# Reading the interface between a minibinder and flavodoxin

The target was a flavodoxin from Solimonas, a member of a family of small electron-transfer proteins. The binder was a 66-residue minibinder with three helices.

Target sequence: MKKQLVVFYSRTGATRRLAHRLAERLDADVEEIFELHPRRGILRCVFDALSGHEPDIAAPLFKASDYERVIVGSPVWAGRVASPVRSYLVAYSETFREVSFFCTCYRHGFSAFADMASLCDRLPRATLMVLASATDVGASVALDGFVRQLASARR

Starting binder: MRVTLEEFREYLERYMEMRRNGASEEELEALLEELFRIIFGPEGDEYSDEEKLRAVNEIAEEAENF

Predicted structure:
């Protein structure tokens, strides 16, 4: 049984950078979600997130059921989870043992965690929201807090 | 930013209706290109994806709160 998998989607790189920094701290495997039709414009991405669209995604390289903990990362678009992350959670979250979430946002994005929790039908062990504009220092402090939350005994 | 919150919501409603009615990808993209030009103007292609996403997310978040 492998310990930790970080799964994420990123369009502009902000979520990707955070995901890799988190995976380094946790010594986790990393899976990036890829859409089969990646040439959508930014308005399409936002409108699809608002409408709950589930795009086709590439088959994952890692099997989530092999991991004790899955940590799912998404950008927040219009307060909602990004559509490719929605597709991943619909397809694979039933086999998760423990789940946690992280998001990058431009202003606010608290509906995204509710979206993700609903799609997983379970509460996350930990959540992290980071502004896409956060400094490297600010992001590191936030990641340290998240790692502590993941490590804390909660039964 | 040249779009009103009401205009933005009207485009979203049209988009969602078009999807429900089985509109083609070309029809959906045509609608969104129209909105793109309203928001960003004729020089919109000069903006980065990050700049465009930031602007659209600000509009959408304001529309949700308005």
């Amino acid at each position: 049984m492998k310990k930790q998998l970080v799964v994420f989607y990123s369009r502009t790189g902000a979520t990707r950078r955070l995901a890799h920094r988190l995976a380094e701290r946790l010594d986790a495997d990393v899976e990036e979600i890829f859409e089969l039709h990646p040439r959508r414009g930014i308005l399409r991405c936002v409108f699809d997130a608002l409408s709950g669209h589930e795009p086709d995604i590439a088959a994952p390289l890692f099997k989530a059921s092999d991991y004790e903990r899955v940590i799912v990362g998404s950008p927040v678009w219009a307060g909602r989870v990004a559509s490719p992350v929605r597709s991943y959670l619909v397809a694979y979250s039933e086999t998760f043992r423990e789940v946690s979430f992280f998001c990058t946002c431009y202003r606010h994005g608290f509906s995204a965690f509710a979206d993700m929790a609903s799609l997983c039908d379970r509460l996350p062990r930990a959540t992290l929201m980071v502004l896409a504009s956060a400094t490297d220092v600010g992001a590191s402090v936030a990641l340290d807090g998240f790692v502590r939350q993941l490590a804390s005994a909660r039964r | 930013m040249r779009v009103t919150l009401e205009e933005f919501r009207e485009y979203l409603e049209r988009y969602m209706e078009m999807r429900r009615n089985g509109a083609s990808e070309e029809e959906l993209e045509a609608l969104l290109e129209e909105l793109f030009r309203i928001i960003f103007g004729p020089e919109g292609d000069e903006y980065s994806d990050e700049e465009k996403l930031r602007a659209v997310n600000e509009i959408a978040e304001e529309a949700e709160n308005f």

The site centred on a target helix bearing hydrophobic Ile42, Leu43, Val46, Phe47 and Leu50 alongside charged Arg44 and Asp48. Nearby target loops supplied Trp77, Ala78, Tyr106 and the basic residues Arg11, Arg39 and Arg107.

All structures and binding changes described here were computed, and none was confirmed by measurement. Each variant was made from, and compared with, the baseline, meaning the best design up to that point. Replacements always refer to the binder.

## 1. E50T+E61R+E64K

Under E50T+E61R+E64K, predicted affinity dropped sharply. On binder helix 3, Thr50 packed against the target's Tyr106, which Glu50 had only grazed. However, Arg61 put a positive charge beside the target's Arg107, where Glu61 had rested, and loop residue Lys64 reached the target's Leu50 but lay near its Arg80. Charge repulsion was a plausible cause, though no replacement was tested alone. The starting design remained the baseline.

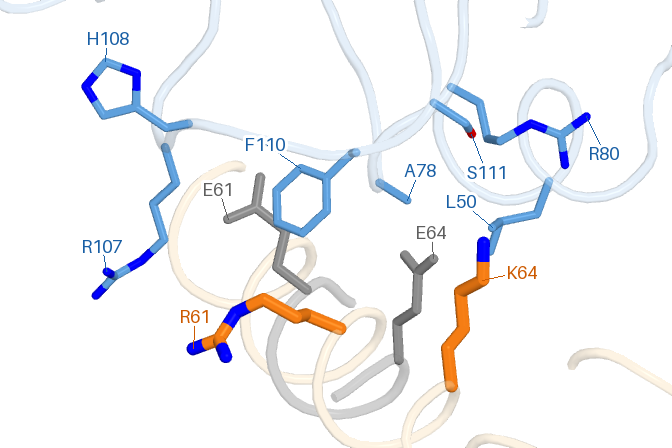
E61R and E64K near the target's Leu50, Arg80 and Arg107, with old side chains in gray, new ones in orange and target residues in blue. Throughout, dashed lines are the polar contacts of just the one model drawn; the text follows the consensus of the predictions, so the two can differ.

## 2. D49E+L53F+N57D

The D49E+L53F+N57D variant was predicted to bind more tightly than the baseline. On helix 3, Leu53 had touched the target's Ile42 and Tyr106, while Phe53 also reached its Arg11, Cys45, Val46 and Trp77. Glu49 preserved the salt bridge to the target's Arg11, and Asp57 preserved the hydrogen bond to its Ala78 backbone, although both gave up some packing. The aromatic ring may have filled its hydrophobic recess better, but credit belonged to the set, which became the baseline.

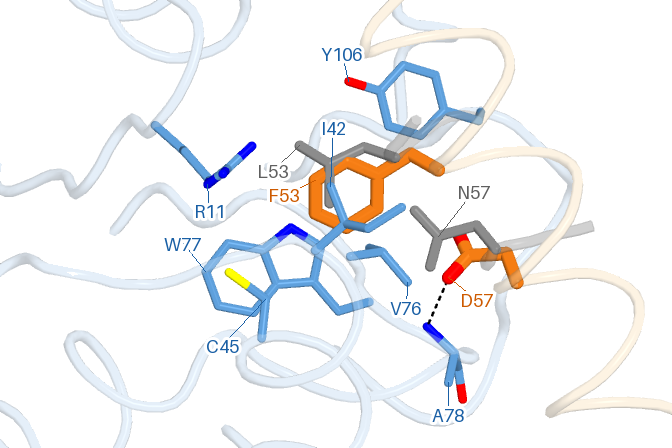
L53F and N57D among the target's Ile42, Cys45, Trp77, Ala78 and Tyr106.

## 3. L32M+F36M+D57G

Between the baseline and L32M+F36M+D57G, the better predicted binder was the baseline. On helix 2, Met32 matched the contacts of Leu32 with the target's Leu43, Arg44 and Phe47, and Met36 added Ile42 to the Leu43 contact of Phe36. Gly57 lost the hydrogen bond to the target's Ala78 backbone. That loss, or glycine's tendency to loosen a helix, may have outweighed the added packing. The replacements were dropped.

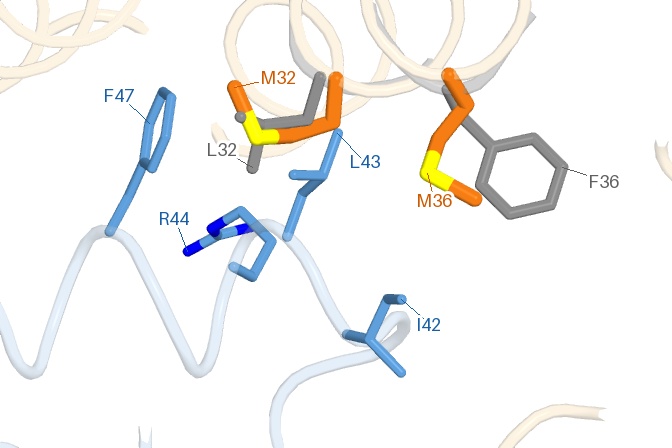
L32M and F36M against the target's Ile42, Leu43, Arg44 and Phe47.

## 4. L12Y

With L12Y, modelled engagement with the target likely remained steady. Leu12, on helix 1, had packed against the target's Phe47 and Leu50. Tyr12 did the same, reached Ser51, and hydrogen-bonded to the target backbone at Leu50 and Ser51. The extra contacts brought no clear benefit, so Leu12 stayed.

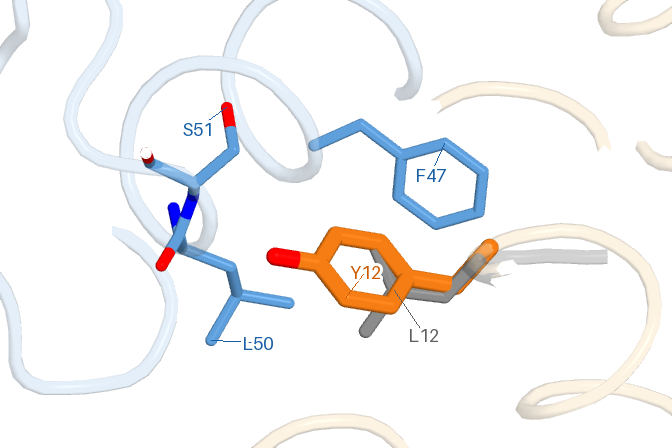
L12Y beside the target's Phe47, Leu50 and Ser51.

## 5. E58Q

Under E58Q, predicted affinity hardly moved. Glu58, on helix 3, had leaned against the target's Arg107, whereas neutral Gln58 found no lasting partner. That contact therefore appeared to contribute little in this design, and the baseline was unchanged.

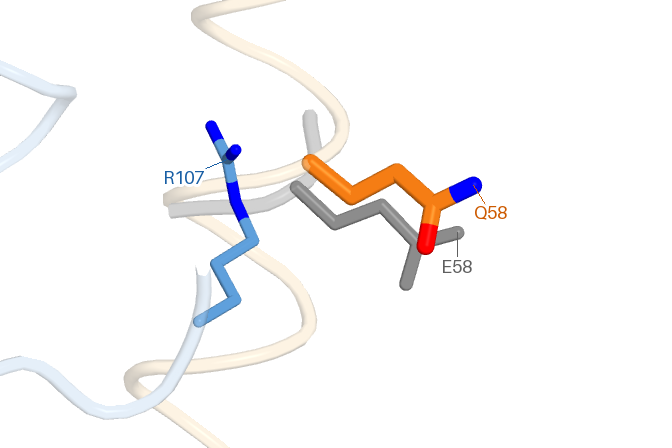
E58Q near the target's Arg107.

## 6. F8M+E29D+R54E

The F8M+E29D+R54E variant bound more tightly than the baseline in the predictions. On helix 1, Met8 took over the packing of Phe8 against the target's Phe47. On helix 2, Glu29 had paired with the target's Arg44, and the shorter Asp29 bridged both Arg44 and Arg39. Glu54 still touched the target's Tyr106 but reversed a positive charge close to the loop carrying Arg107. A better charge match was a reasonable inference, although the contributions were not separated. All three were carried forward.

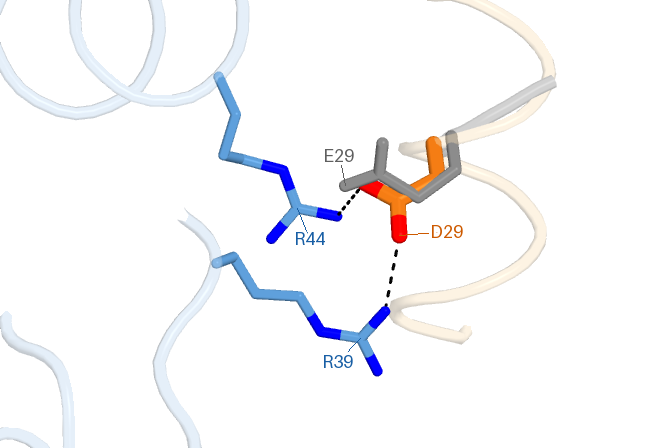
E29D with the target's Arg39 and Arg44.

## 7. L12Y

Of the updated baseline and its L12Y variant, the baseline was by far the better predicted binder. Tyr12 again added the target's Ser51 to the Phe47 and Leu50 contacts of Leu12, and bonded to the Ser51 backbone. Meanwhile, the binder's Tyr11, Met16 and Glu25 lost their packing against the target's Phe47, Leu50 and Arg39, respectively. A ring tolerated in the earlier background perhaps displaced its neighbours in this one. Leu12 was retained.

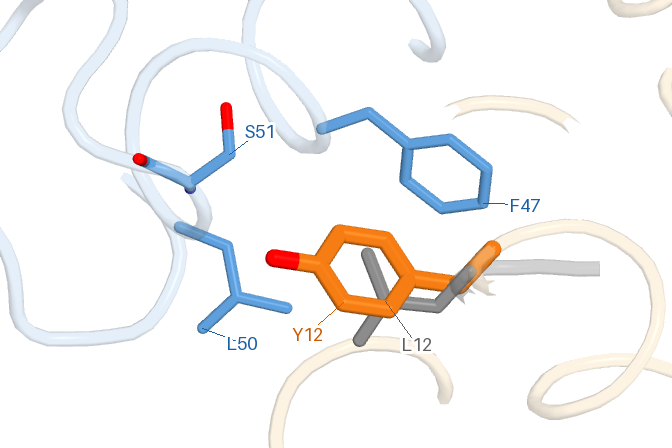
L12Y with the target's Phe47, Leu50 and Ser51.

## 8. Y15V

With Y15V, predicted engagement likely faded a great deal. Tyr15, on helix 1, had packed on the target's Phe47 while hydrogen-bonding to its Arg44 and Asp48. Valine, short and without a hydroxyl, kept only the Phe47 contact, and the binder's Glu26 also lost a salt bridge to the target's Arg39. Tyrosine seemed well suited to this boundary between hydrophobic and charged surface, and it stayed.

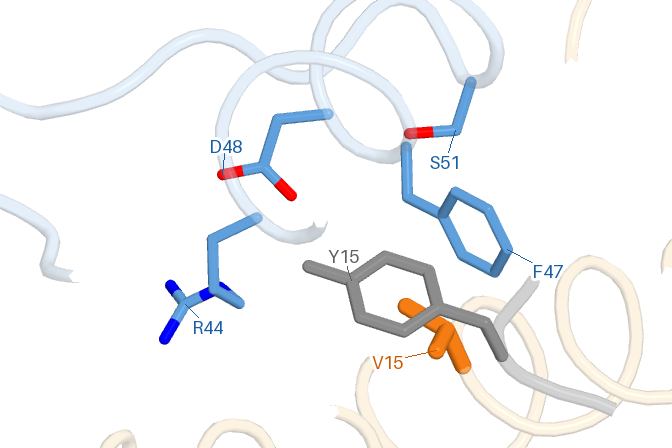
Y15V near the target's Arg44, Phe47, Asp48 and Ser51.

## 9. D57W

Under D57W, computed affinity fell steeply. In this baseline, Asp57 had hydrogen-bonded to the target's Ala78 backbone and formed a salt bridge with its Arg107. Trp57 spread across the target's Val76, Ala78, Gly79 and Arg107 but made neither polar interaction. Broad packing was apparently a poor substitute, even with new salt bridges from the binder's Glu58 and Glu64. Asp57 was kept.

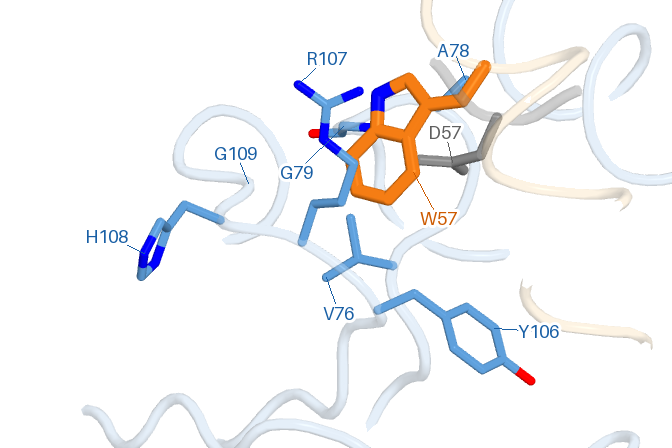
D57W against the target's Val76, Ala78, Gly79 and Arg107.

## 10. L35A

The L35A variant was predicted to bind more tightly than the baseline. Leu35, on helix 2, had packed on the target's Leu43 and Phe47, while Ala35 only brushed Leu43. Its neighbours rearranged: the binder's Phe36 moved from the target's Leu43 to Ile42, and its Phe40 gained both. Removing bulk may have let these rings settle onto the target helix, at the price of a few contacts, including the bond from the binder's Tyr15 to the target's Arg44. This variant became the baseline.

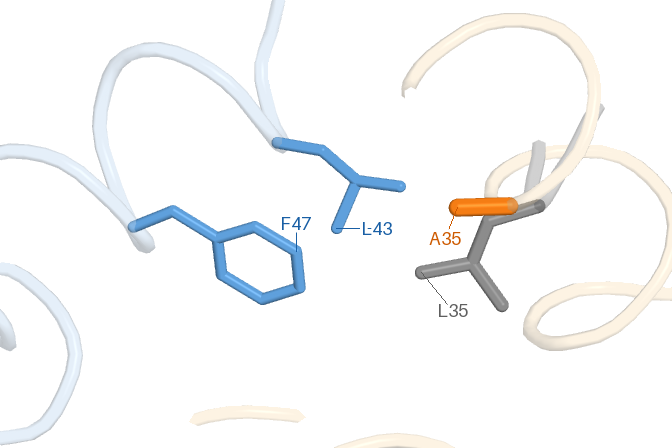
L35A beside the target's Leu43 and Phe47.

## 11. E25D

Between the baseline and E25D, the predictions strongly favored the baseline. Glu25, on helix 2, had held the target's Arg44 through a salt bridge and a hydrogen bond involving the backbone. Asp25 kept only the salt bridge, and the binder's Glu26 and Asp29 both lost the target's Arg39. Since the charge was unchanged, side-chain length probably mattered to this network. Glu25 stayed.

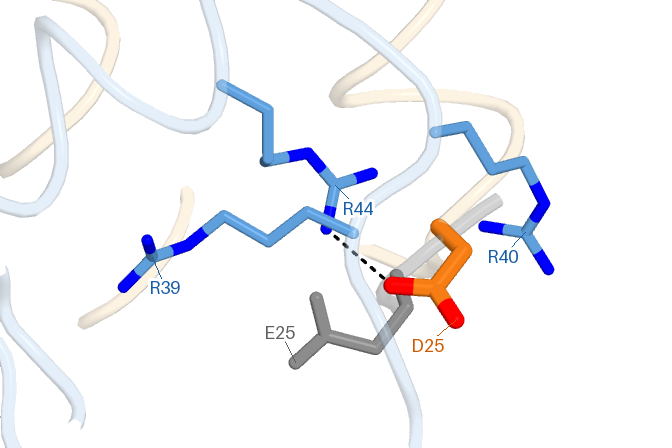
E25D near the target's Arg39, Arg40 and Arg44.

## 12. L12Y

With L12Y in the Ala35 background, modelled engagement likely weakened greatly. Tyr12 again extended the contacts of Leu12 to the target's Ser51, this time without a hydrogen bond. The binder's Tyr15 and Arg19 bonded to that serine, but Arg19 lost its salt bridge to the target's Asp48, and the binder's Glu26 lost the target's Arg39. The larger ring again seemed to disturb its surroundings and was not adopted.

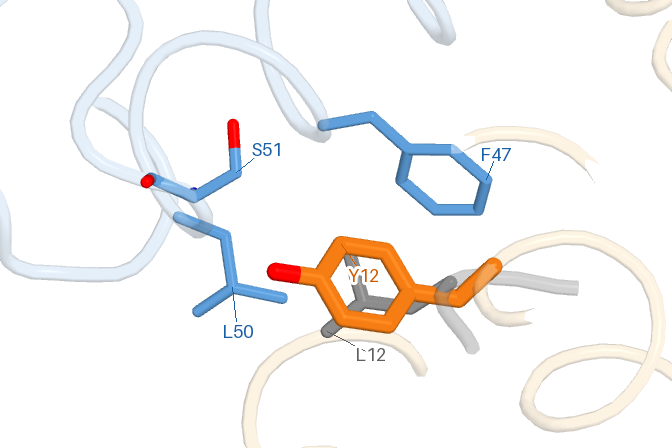
L12Y alongside the target's Phe47, Leu50 and Ser51.

## 13. E26R+F36L+E49L

Under E26R+F36L+E49L, predicted affinity moved far downward. Glu26, on helix 2, had paired with the target's Arg39, but Arg26 had no stable contact. Leu49 likewise gave up the salt bridge from Glu49 to the target's Arg11. Leu36 touched the target's Leu43 as well as Ile42, though the binder's Phe40 lost Ile42. Removing acids that faced arginines was a likely cause, but was not isolated. The baseline stood.

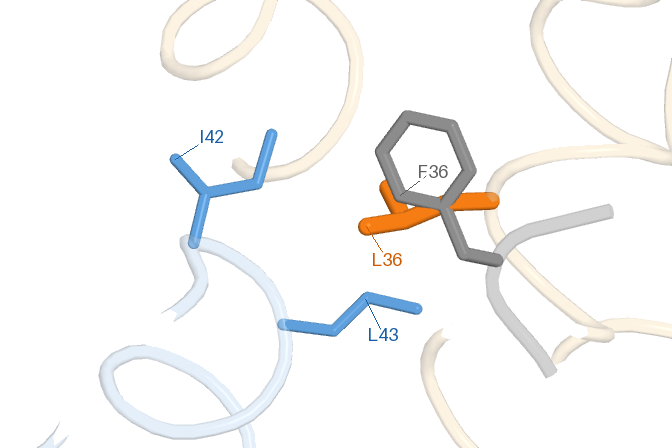
F36L against the target's Ile42 and Leu43.

## 14. A35L+E50F+E54R

The A35L+E50F+E54R variant was expected to bind less tightly than the baseline. Restored Leu35 regained the target's Leu43 and Phe47, while the binder's Phe40 lost Ile42 and Leu43, mirroring variant 10. Phe50 and Arg54 packed on the target's Tyr106, as the glutamates had. Either the bulk at binder position 35 or the loss of negative charge could have been responsible. Nothing was carried forward.

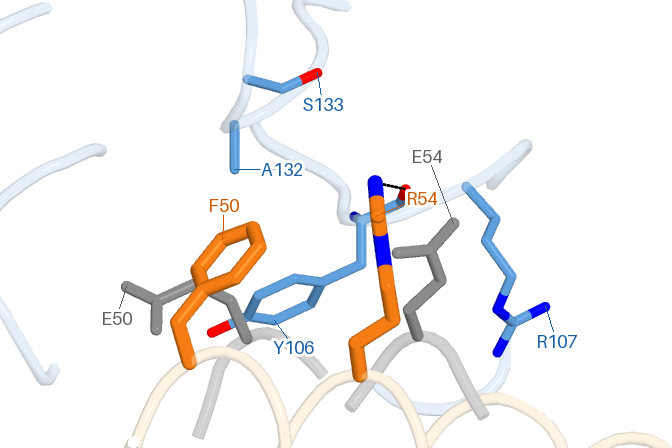
E54R and E50F near the target's Tyr106 and Arg107.

## 15. Y15D+E50W+E54D

Of the baseline and Y15D+E50W+E54D, the baseline was much the stronger predicted binder. Asp15 gained a salt bridge to the target's Arg44 but put a negative charge beside its Asp48, to which Tyr15 had hydrogen-bonded. The binder's Glu25 also lost Arg44. Trp50 stayed on the target's Tyr106, and Asp54 shifted from that ring to pair with Arg107. The result fitted a need for tyrosine at binder position 15, though the other replacements may have contributed. The baseline was kept.

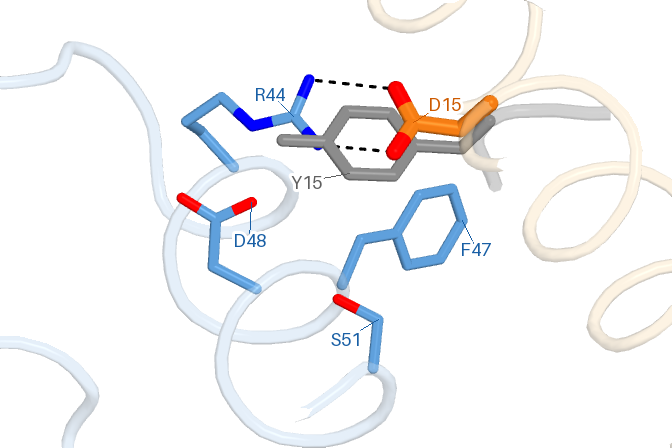
Y15D among the target's Arg44, Phe47, Asp48 and Ser51.

## 16. A35S+F53W+A60D

With A35S+F53W+A60D, predicted engagement likely declined sharply. Ser35, like alanine, made only glancing contact, and Asp60 stayed against the target's Ala78. Trp53 occupied much the same recess as Phe53, trading the target's Arg11 for Cys45, while the binder's Asp57 lost its bond to the target's Ala78 backbone. Crowding by the larger ring, or polar groups in nonpolar surroundings, might have explained the decline. The variant was set aside.

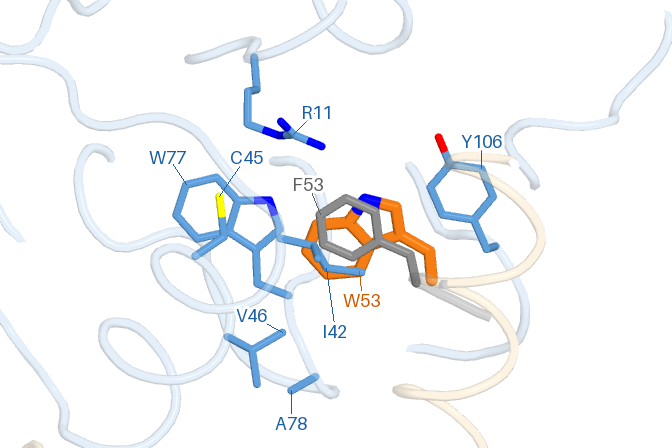
F53W among the target's Ile42, Cys45, Val46, Trp77 and Tyr106.

## 17. R19K+E25Y+K52R

Under R19K+E25Y+K52R, computed affinity dropped substantially. Arg19, on helix 1, had formed a salt bridge with the target's Asp48 and a hydrogen bond with its His53, whereas Lys19 only skimmed them. Tyr25 rested on the target's Arg39, abandoning the bonds Glu25 had made to Arg44. Arg52, on helix 3, hardly reached the target's Ile42, like the lysine before it. The lost polar interactions were the likeliest explanation, and the baseline was unchanged.

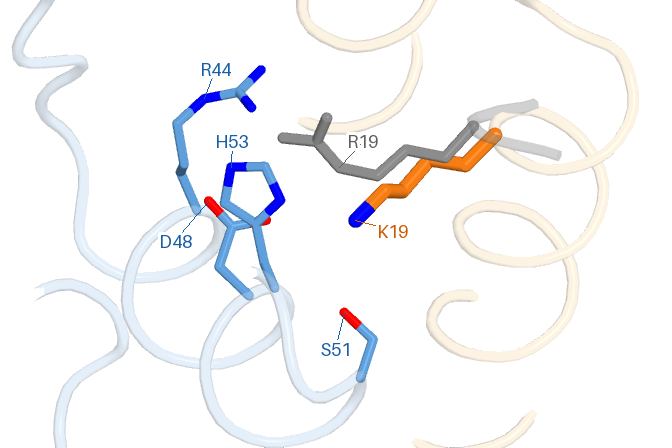
R19K near the target's Arg44, Asp48, Ser51 and His53.

## The final design

The best design was variant 10, carrying F8M+E29D+L35A+D49E+L53F+R54E+N57D. It was predicted to bind far better than the start, with a confidently modelled interface.

Final binder: MRVTLEEMREYLERYMEMRRNGASEEELDALLEEAFRIIFGPEGDEYSEEEKFEAVDEIAEEAENF

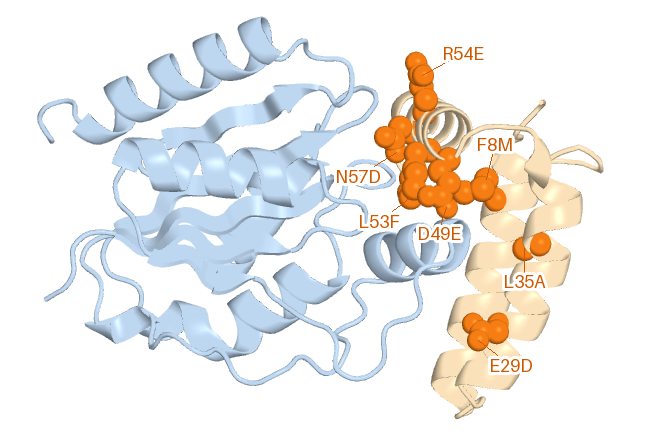
The whole final complex, with the target in pale blue, the binder in pale orange and side chains that differ from the start as orange spheres.

## What this target wanted

The predictions favored hydrophobic cover for the target helix. The binder's Met8, Tyr11, Leu12, Tyr15 and Leu32 surrounded the target's Phe47, while its Phe36, Ile39 and Phe40 covered the target's Ile42 and Leu43, apparently helped by a small alanine at position 35. The binder's Phe53 sat among the target's Ile42, Val46, Trp77 and Tyr106.

Around that core, they favored acids facing the target's arginines: Glu25, Glu26 and Asp29 for Arg39 and Arg44, Glu49 for Arg11, and Asp57 and Glu61 near Arg107. Geometry seemed to count as well as charge, with glutamate's reach preferred at binder position 25 and Asp57 bonding to the target's Ala78 backbone. The target's acidic Asp48 was best met by the binder's Tyr15 and Arg19.

The clearest things to avoid, each tested alone, were valine at binder position 15, aspartate at 25, tryptophan at 57 and tyrosine at 12, which was neutral at best. Combined replacements also argued against positive charges facing the target's arginines. Added contacts were a poor guide to predicted binding when they came at the expense of existing polar interactions.